Biochemist: The target is a bacterial PilZ domain protein: MIDRTAVGFINTRRANRIDWDRPVSIVSPVLVSGHSINVSATGILVSLPRDPFLQVGTRVALAIPHMDGHATLTVRGNVVRVEHSPDDVLVAINLA

The starting binder is an antibody Fv: VH: QVQLQQSGPELVRPGASVKMSCKASGYTDTNYLMHWVKQRPGQALEWIGMIAVELDVETLNQKFRGKATLNVDKSSNTAYMQLSSLTSEDSAVYYCARQTTPDDYWGQGTTLTVSS VL: DIQMTQSPASLSASVGETVTITCRASENTQSLFTWYQQKQGKSPQLLVYNAARLAEGVPSRFSGSGSGTQFSLKINSLQPEDFGGYFCQHLSEDTYTFGGGTKLEVK

How does it sit?

Structural biologist: All the structures and binding effects here are computed, not measured. Numbering is sequential along each chain, and residues without a VH or VL label are the target's.

The Fv surrounds the target's V27 to L31 stretch, where a strand runs into a loop. VH L33 rests against V30 and L31, while VH M50, VL L91 and VL Y96 gather around P29. VL Y96 also hydrogen-bonds to that proline's backbone. On the flanks, VL L32 meets F53 and VL D94 meets R59.

Biochemist: Rate the first step, VL S92Q/D94E: helps, hurts, or neutral?

Structural biologist: It is predicted to help, and becomes the current lead. In CDR-L3, VL E94 keeps the R59 contact and adds a hydrogen bond to S28 and a salt bridge with R76. Glutamate's extra methylene plausibly supplies the reach. VL position 92 has no steady contact before or after, though the pairing leaves its contribution open.

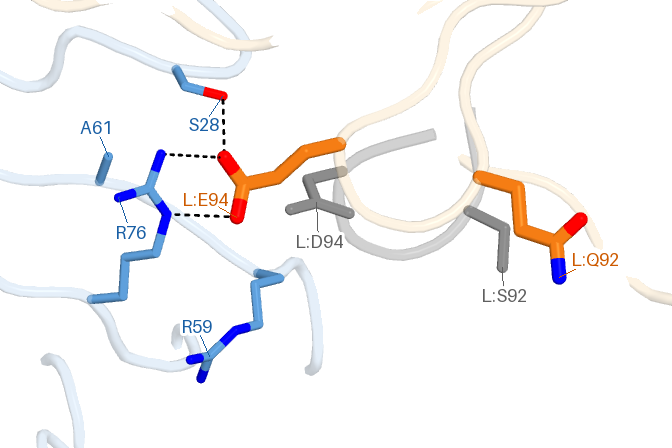
VL S92Q/D94E near target S28, R59 and R76, with old side chains gray, new ones orange and target residues blue. Throughout, dashed lines are the polar contacts of just the one model drawn; the text counts only contacts that most of the models share.

Biochemist: How should VH Y32G with VL Y96N rank against the current lead?

Structural biologist: Below it, in the predictions. VL N96 loses both the ring contact and the hydrogen bond to P29, and VH M50 and VL L91 leave that proline too. New contacts with S28, Q55 and R59 apparently don't compensate. VH position 32 only grazes L31 either way.

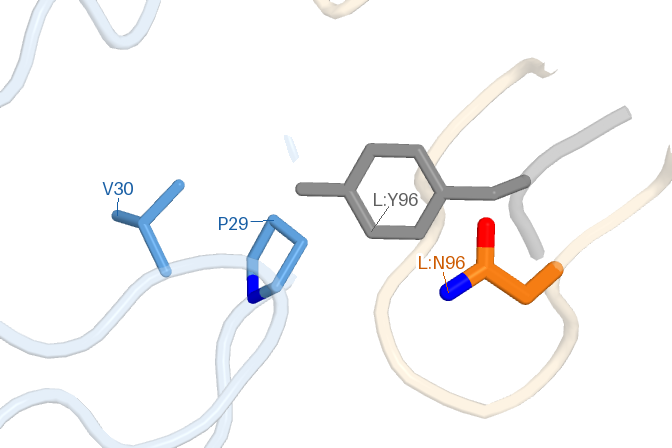
VL Y96N beside target P29 and V30.

Biochemist: Does VH Y32M/L33D damage the interface?

Structural biologist: Yes, predicted binding suffers greatly. The variant can't be placed reliably, so its contacts are unknown. VH L33 normally covers V30 and L31, and burying a charged aspartate against those hydrocarbon side chains would probably be costly.

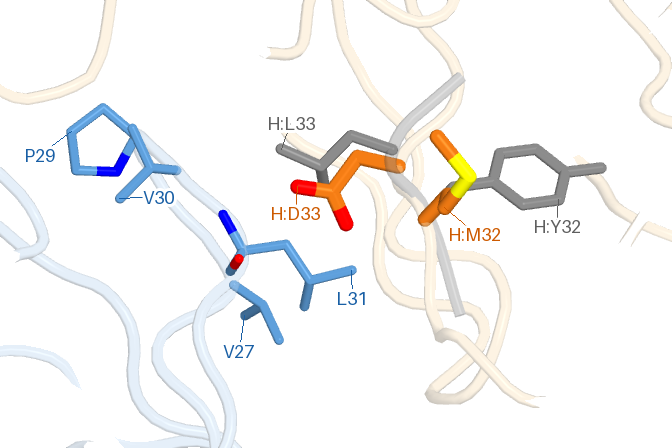
VH Y32M/L33D laid onto the earlier pose, by target V30 and L31.

Biochemist: Is VH E58L with VL S31T better, worse, or the same?

Structural biologist: About the same computationally, so neither change is kept. VH position 58 remains at the fringe of R76. VL S31 lies against Q55, whereas threonine only brushes Q55 and T58. VL Y96 also loses its packing against P29, with no clear net cost.

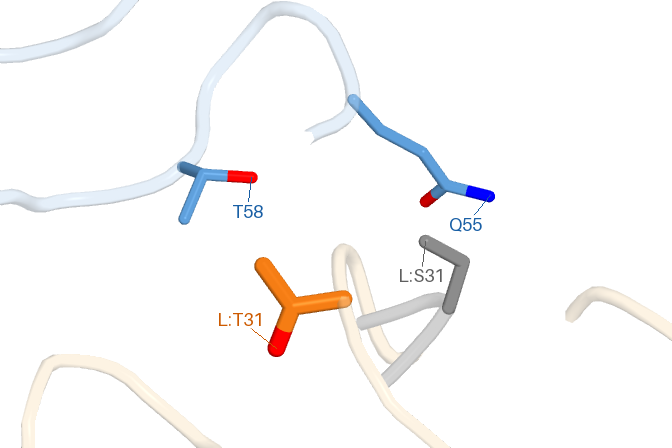
VL S31T near target Q55 and T58, with the old binder laid onto the new pose.

Biochemist: Is the binder improved by VH N31Q/Y32G?

Structural biologist: It appears not; modelled binding worsens. Both CDR-H1 positions still skim L31, and only a faint touch on S33 disappears, so the contacts explain little. Replacing tyrosine with glycine might loosen the loop carrying VH L33.

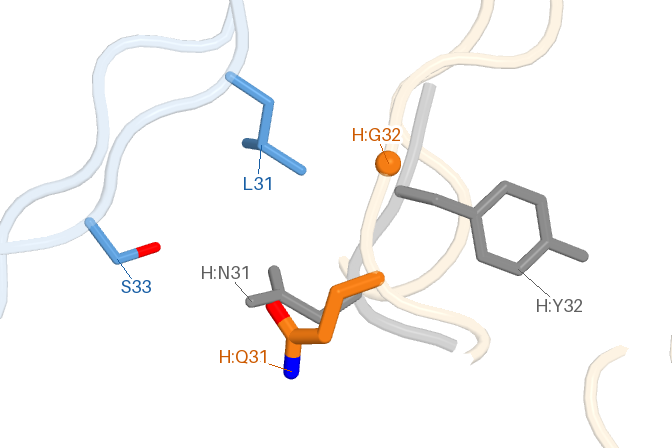
VH N31Q/Y32G near target L31 and S33.

Biochemist: Does VH Y32L with VL L32I help, hurt, or do neither?

Structural biologist: It is predicted to hurt. In the current lead, VL L32 nestles against P29, V30 and F53, while isoleucine hardly reaches V30. Branching nearer the backbone may fit this hydrophobic patch poorly. The VH change keeps its marginal L31 contact but could also contribute.

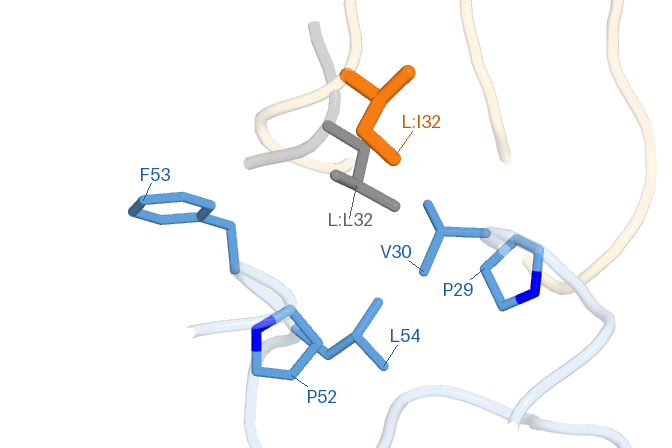
VL L32I among target P29, V30 and F53.

Biochemist: Where does VL E93G/T95P rank?

Structural biologist: Above the current lead in predicted binding, so both changes carry forward. Neither position engages the target much, before or after. Elsewhere, VH Q99 gains a hydrogen bond to the P29 backbone and VH T101 settles against V30 and F53, while some other contacts with V27 and P29 disappear. Glycine and proline may reshape CDR-L3 and shift how the Fv sits.

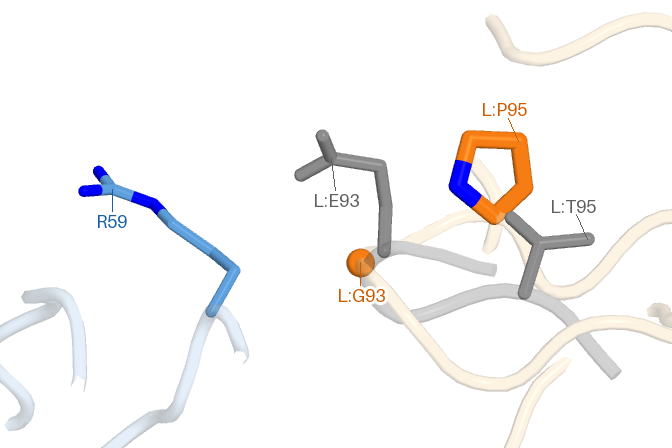
VL E93G/T95P near target R59.

Biochemist: Would VH L55I with VL L32R harm the interface?

Structural biologist: Yes, binding is expected to suffer badly, and no dependable pose emerges. VL L32 now lies against Q55 and T58, where a long, charged arginine may be hard to accommodate. VH L55 has only glancing contacts, which makes it the weaker suspect.

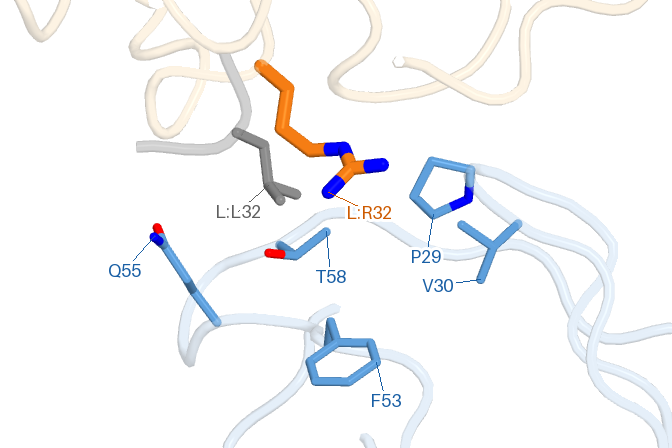
VL L32R near target F53, Q55 and T58.

Biochemist: Is VL Q92D/E94Q better, worse, or the same?

Structural biologist: Far worse, as modelled. In the current lead, VL Q92 lies along T58 and hydrogen-bonds to the backbones of G57 and R59. Aspartate gains a salt bridge with R59 but loses the G57 bond. VL Q94 keeps the S28 bond but, being neutral, gives up the R76 salt bridge. Ion pairs at R59 seem unable to replace what is lost.

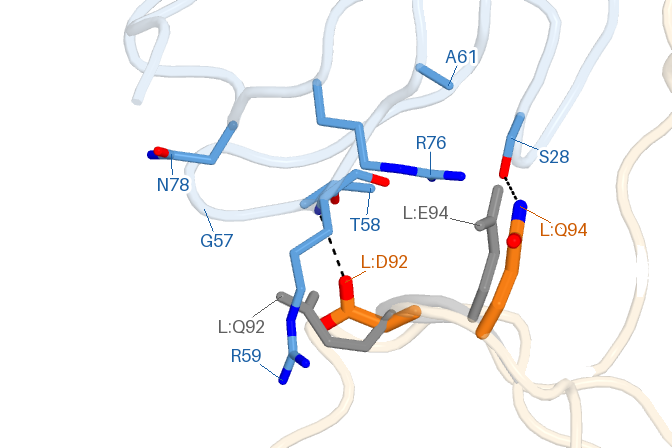
VL Q92D/E94Q with target S28, G57, R59 and R76.

Biochemist: Does VH T101Q with VL E94D improve the binder?

Structural biologist: Apparently not; predicted binding drops sharply. The shorter VL D94 still pairs with R76 but no longer bonds to S28. VH Q101 loses threonine's contacts with V30 and F53, and its CDR-H3 neighbours let go of P29 and F53. Either change could be responsible.

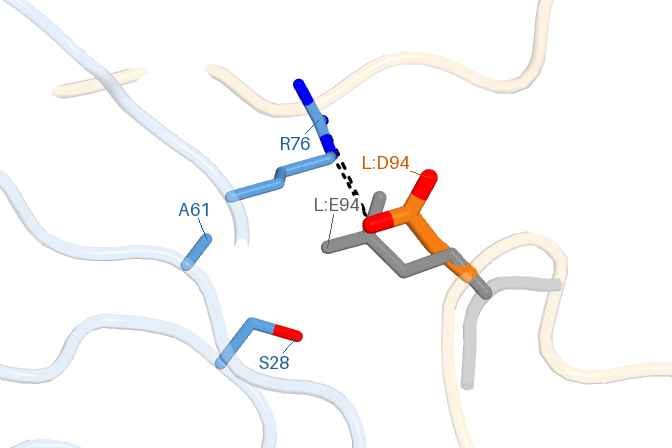
VL E94D near target S28 and R76.

Biochemist: How do you rate VH Y32S/L33M?

Structural biologist: It hurts predicted binding a great deal. VH S32 still grazes L31, but VH M33 contacts V27 and L31 where leucine covers V30 and L31. CDR-H3 also loses its hold on V30 and F53. Being hydrophobic may not suffice at VH position 33, though the missing tyrosine clouds that reading.

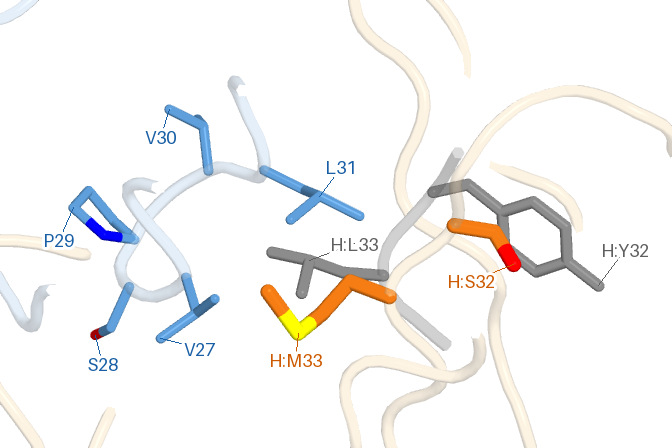
VH Y32S/L33M beside target V27, V30 and L31.

Biochemist: How does VH L55I with VL Q92I compare with the current lead?

Structural biologist: Its computed binding ranks far below. VL I92 keeps the T58 contact and the main-chain bond to R59, but loses the G57 bond, as one might expect without a polar side chain. CDR-H3 contacts with P29, V30 and F53 go too. VH position 55 stays peripheral.

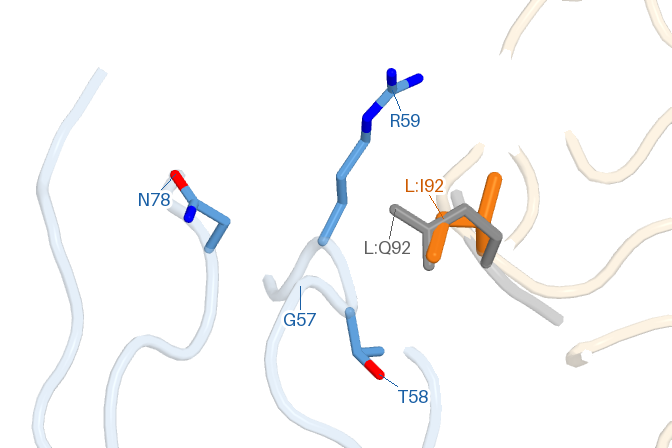
VL Q92I alongside target G57, T58 and R59.

Biochemist: Is the interface damaged by VH Q99L with VL L32F?

Structural biologist: Yes, binding is predicted to suffer. The VH leucine side chain can't make glutamine's hydrogen bond to the P29 backbone. VL F32 keeps T58 and trades Q55 for P29 and L54, while VH T101 and VH P102 lose their hydrophobic contacts. The larger ring may crowd CDR-H3, or the lost bond may release it.

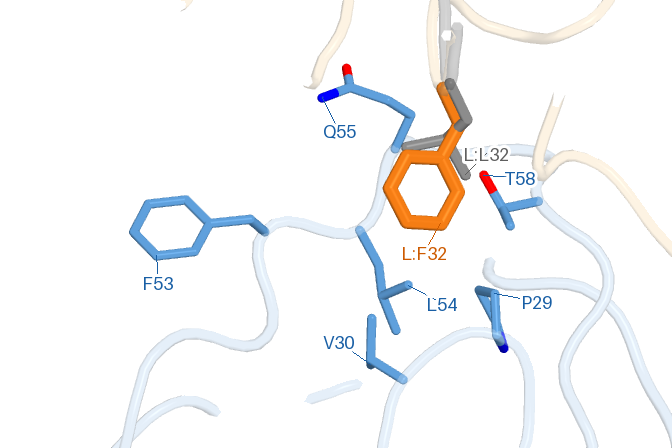
VL L32F among target P29, L54 and T58.

Biochemist: And VL L32R/N50R: better, worse, or the same?

Structural biologist: Much worse in the predictions, with no trustworthy placement. VL L32 sits against Q55 and T58, and VL N50 at the edge of F53 and Q55. None of those target residues offers a negative charge, so two bulky arginines probably go uncompensated.

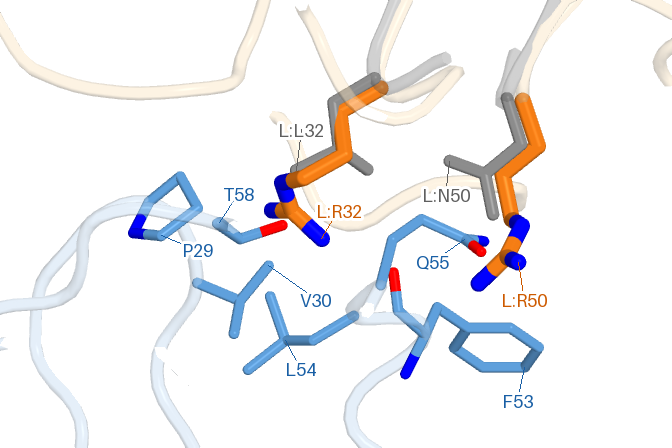
VL L32R/N50R laid onto the earlier pose, near target F53, Q55 and T58.

Biochemist: Is the binder improved by VH P102R with VL N50D?

Structural biologist: The predictions suggest so, and this becomes the current lead. Where VH P102 simply leans on F53, arginine hydrogen-bonds to the backbones of P52 and F53. Exposed loop carbonyls plausibly suit its hydrogen-bond donors. VH T101 loses its packing, while VL Q92 gains packing against R59. VL D50 gives up asparagine's faint contacts, but might balance the new charge.

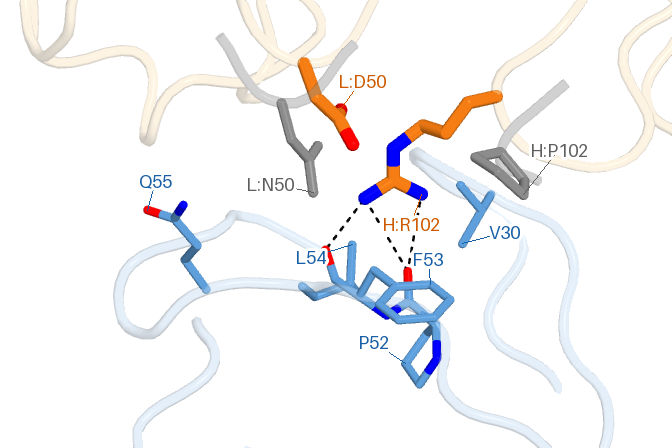
VH P102R and VL N50D near target P52, F53 and Q55.

Biochemist: Rate VH L33V with VL Q92T: helps, hurts, or neutral?

Structural biologist: It is predicted to hurt severely, leaving no reliable pose to inspect. Both replacements are shorter and branch near the backbone. Valine may fall short of V30 and L31, and threonine may fail to reproduce glutamine's bonds to G57 and R59.

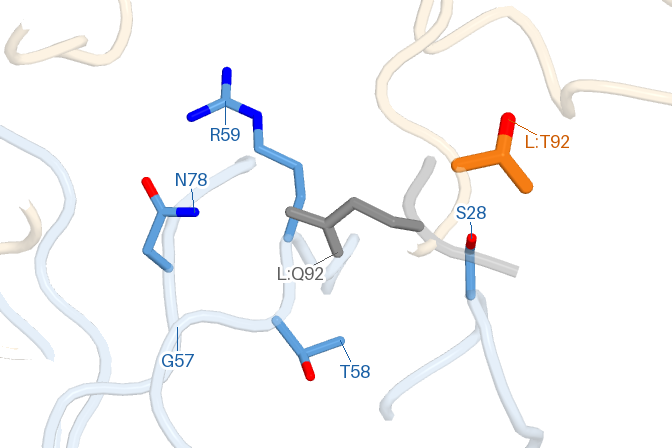
VL Q92T beside target G57, T58 and R59.

Biochemist: How should VL Q30L/D50N rank against the current lead?

Structural biologist: Below it in modelled binding. VL L30 adds Q55 and T58 to glutamine's G57 contact, VL N50 brushes F53, and VH gains contacts with L31 and F53. Those gains don't explain the decline. Removing the negative charge that accompanies VH R102 might matter, but that isn't tested alone.

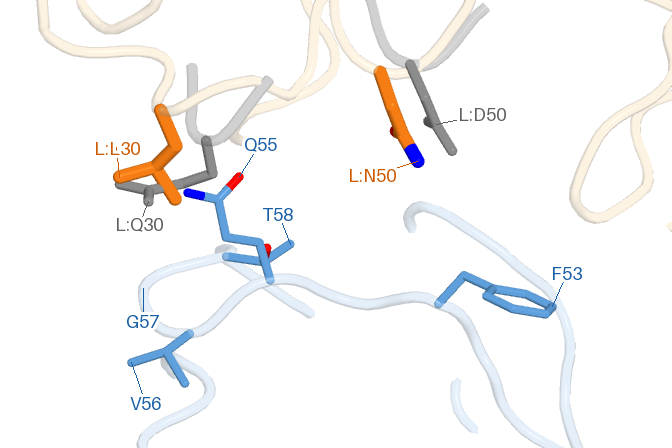
VL Q30L/D50N near target F53, Q55, G57 and T58.

Biochemist: Which design comes out best overall?

Structural biologist: The one carrying VH P102R and VL N50D/S92Q/E93G/D94E/T95P. It is predicted to bind far better than the start, with a confidently modelled interface. Its sequence is: VH: QVQLQQSGPELVRPGASVKMSCKASGYTDTNYLMHWVKQRPGQALEWIGMIAVELDVETLNQKFRGKATLNVDKSSNTAYMQLSSLTSEDSAVYYCARQTTRDDYWGQGTTLTVSS VL: DIQMTQSPASLSASVGETVTITCRASENTQSLFTWYQQKQGKSPQLLVYDAARLAEGVPSRFSGSGSGTQFSLKINSLQPEDFGGYFCQHLQGEPYTFGGGTKLEVK

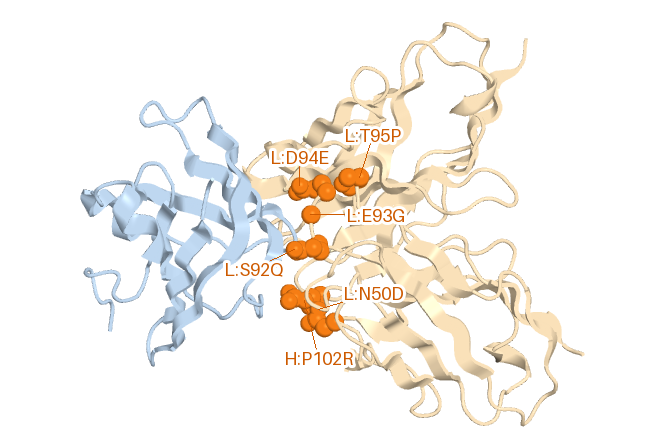
The final complex, with the target pale blue, the binder pale orange and side chains that differ from the start as orange spheres.

Biochemist: So what does this target want from a binder?

Structural biologist: The changes come in pairs, so individual preferences are inferences. At the central loop, the predictions favor a leucine at VH 33 against V30 and L31, an aromatic ring at VL 96 against P29, and a glutamine at VH 99 bonding to that proline's backbone.

Around this core, they favor polar side chains with reach. VL E94 has the length and charge to engage both S28 and R76. VL Q92 bonds to the backbone at G57 and R59, and VH R102, accompanied by VL D50, does so at P52 and F53. They also favor leucine at VL 32, finally resting against T58, and the glycine and proline flanking VL E94, which probably act through loop shape.

They argue against charging, shortening or lengthening VH L33, putting arginine, isoleucine or phenylalanine at VL 32, and surrendering hydrogen bonds to the target's backbone. VH Y32 seems worth keeping despite its slight contact, since every variant replacing it fares worse. Extra contacts alone don't ensure better predicted binding.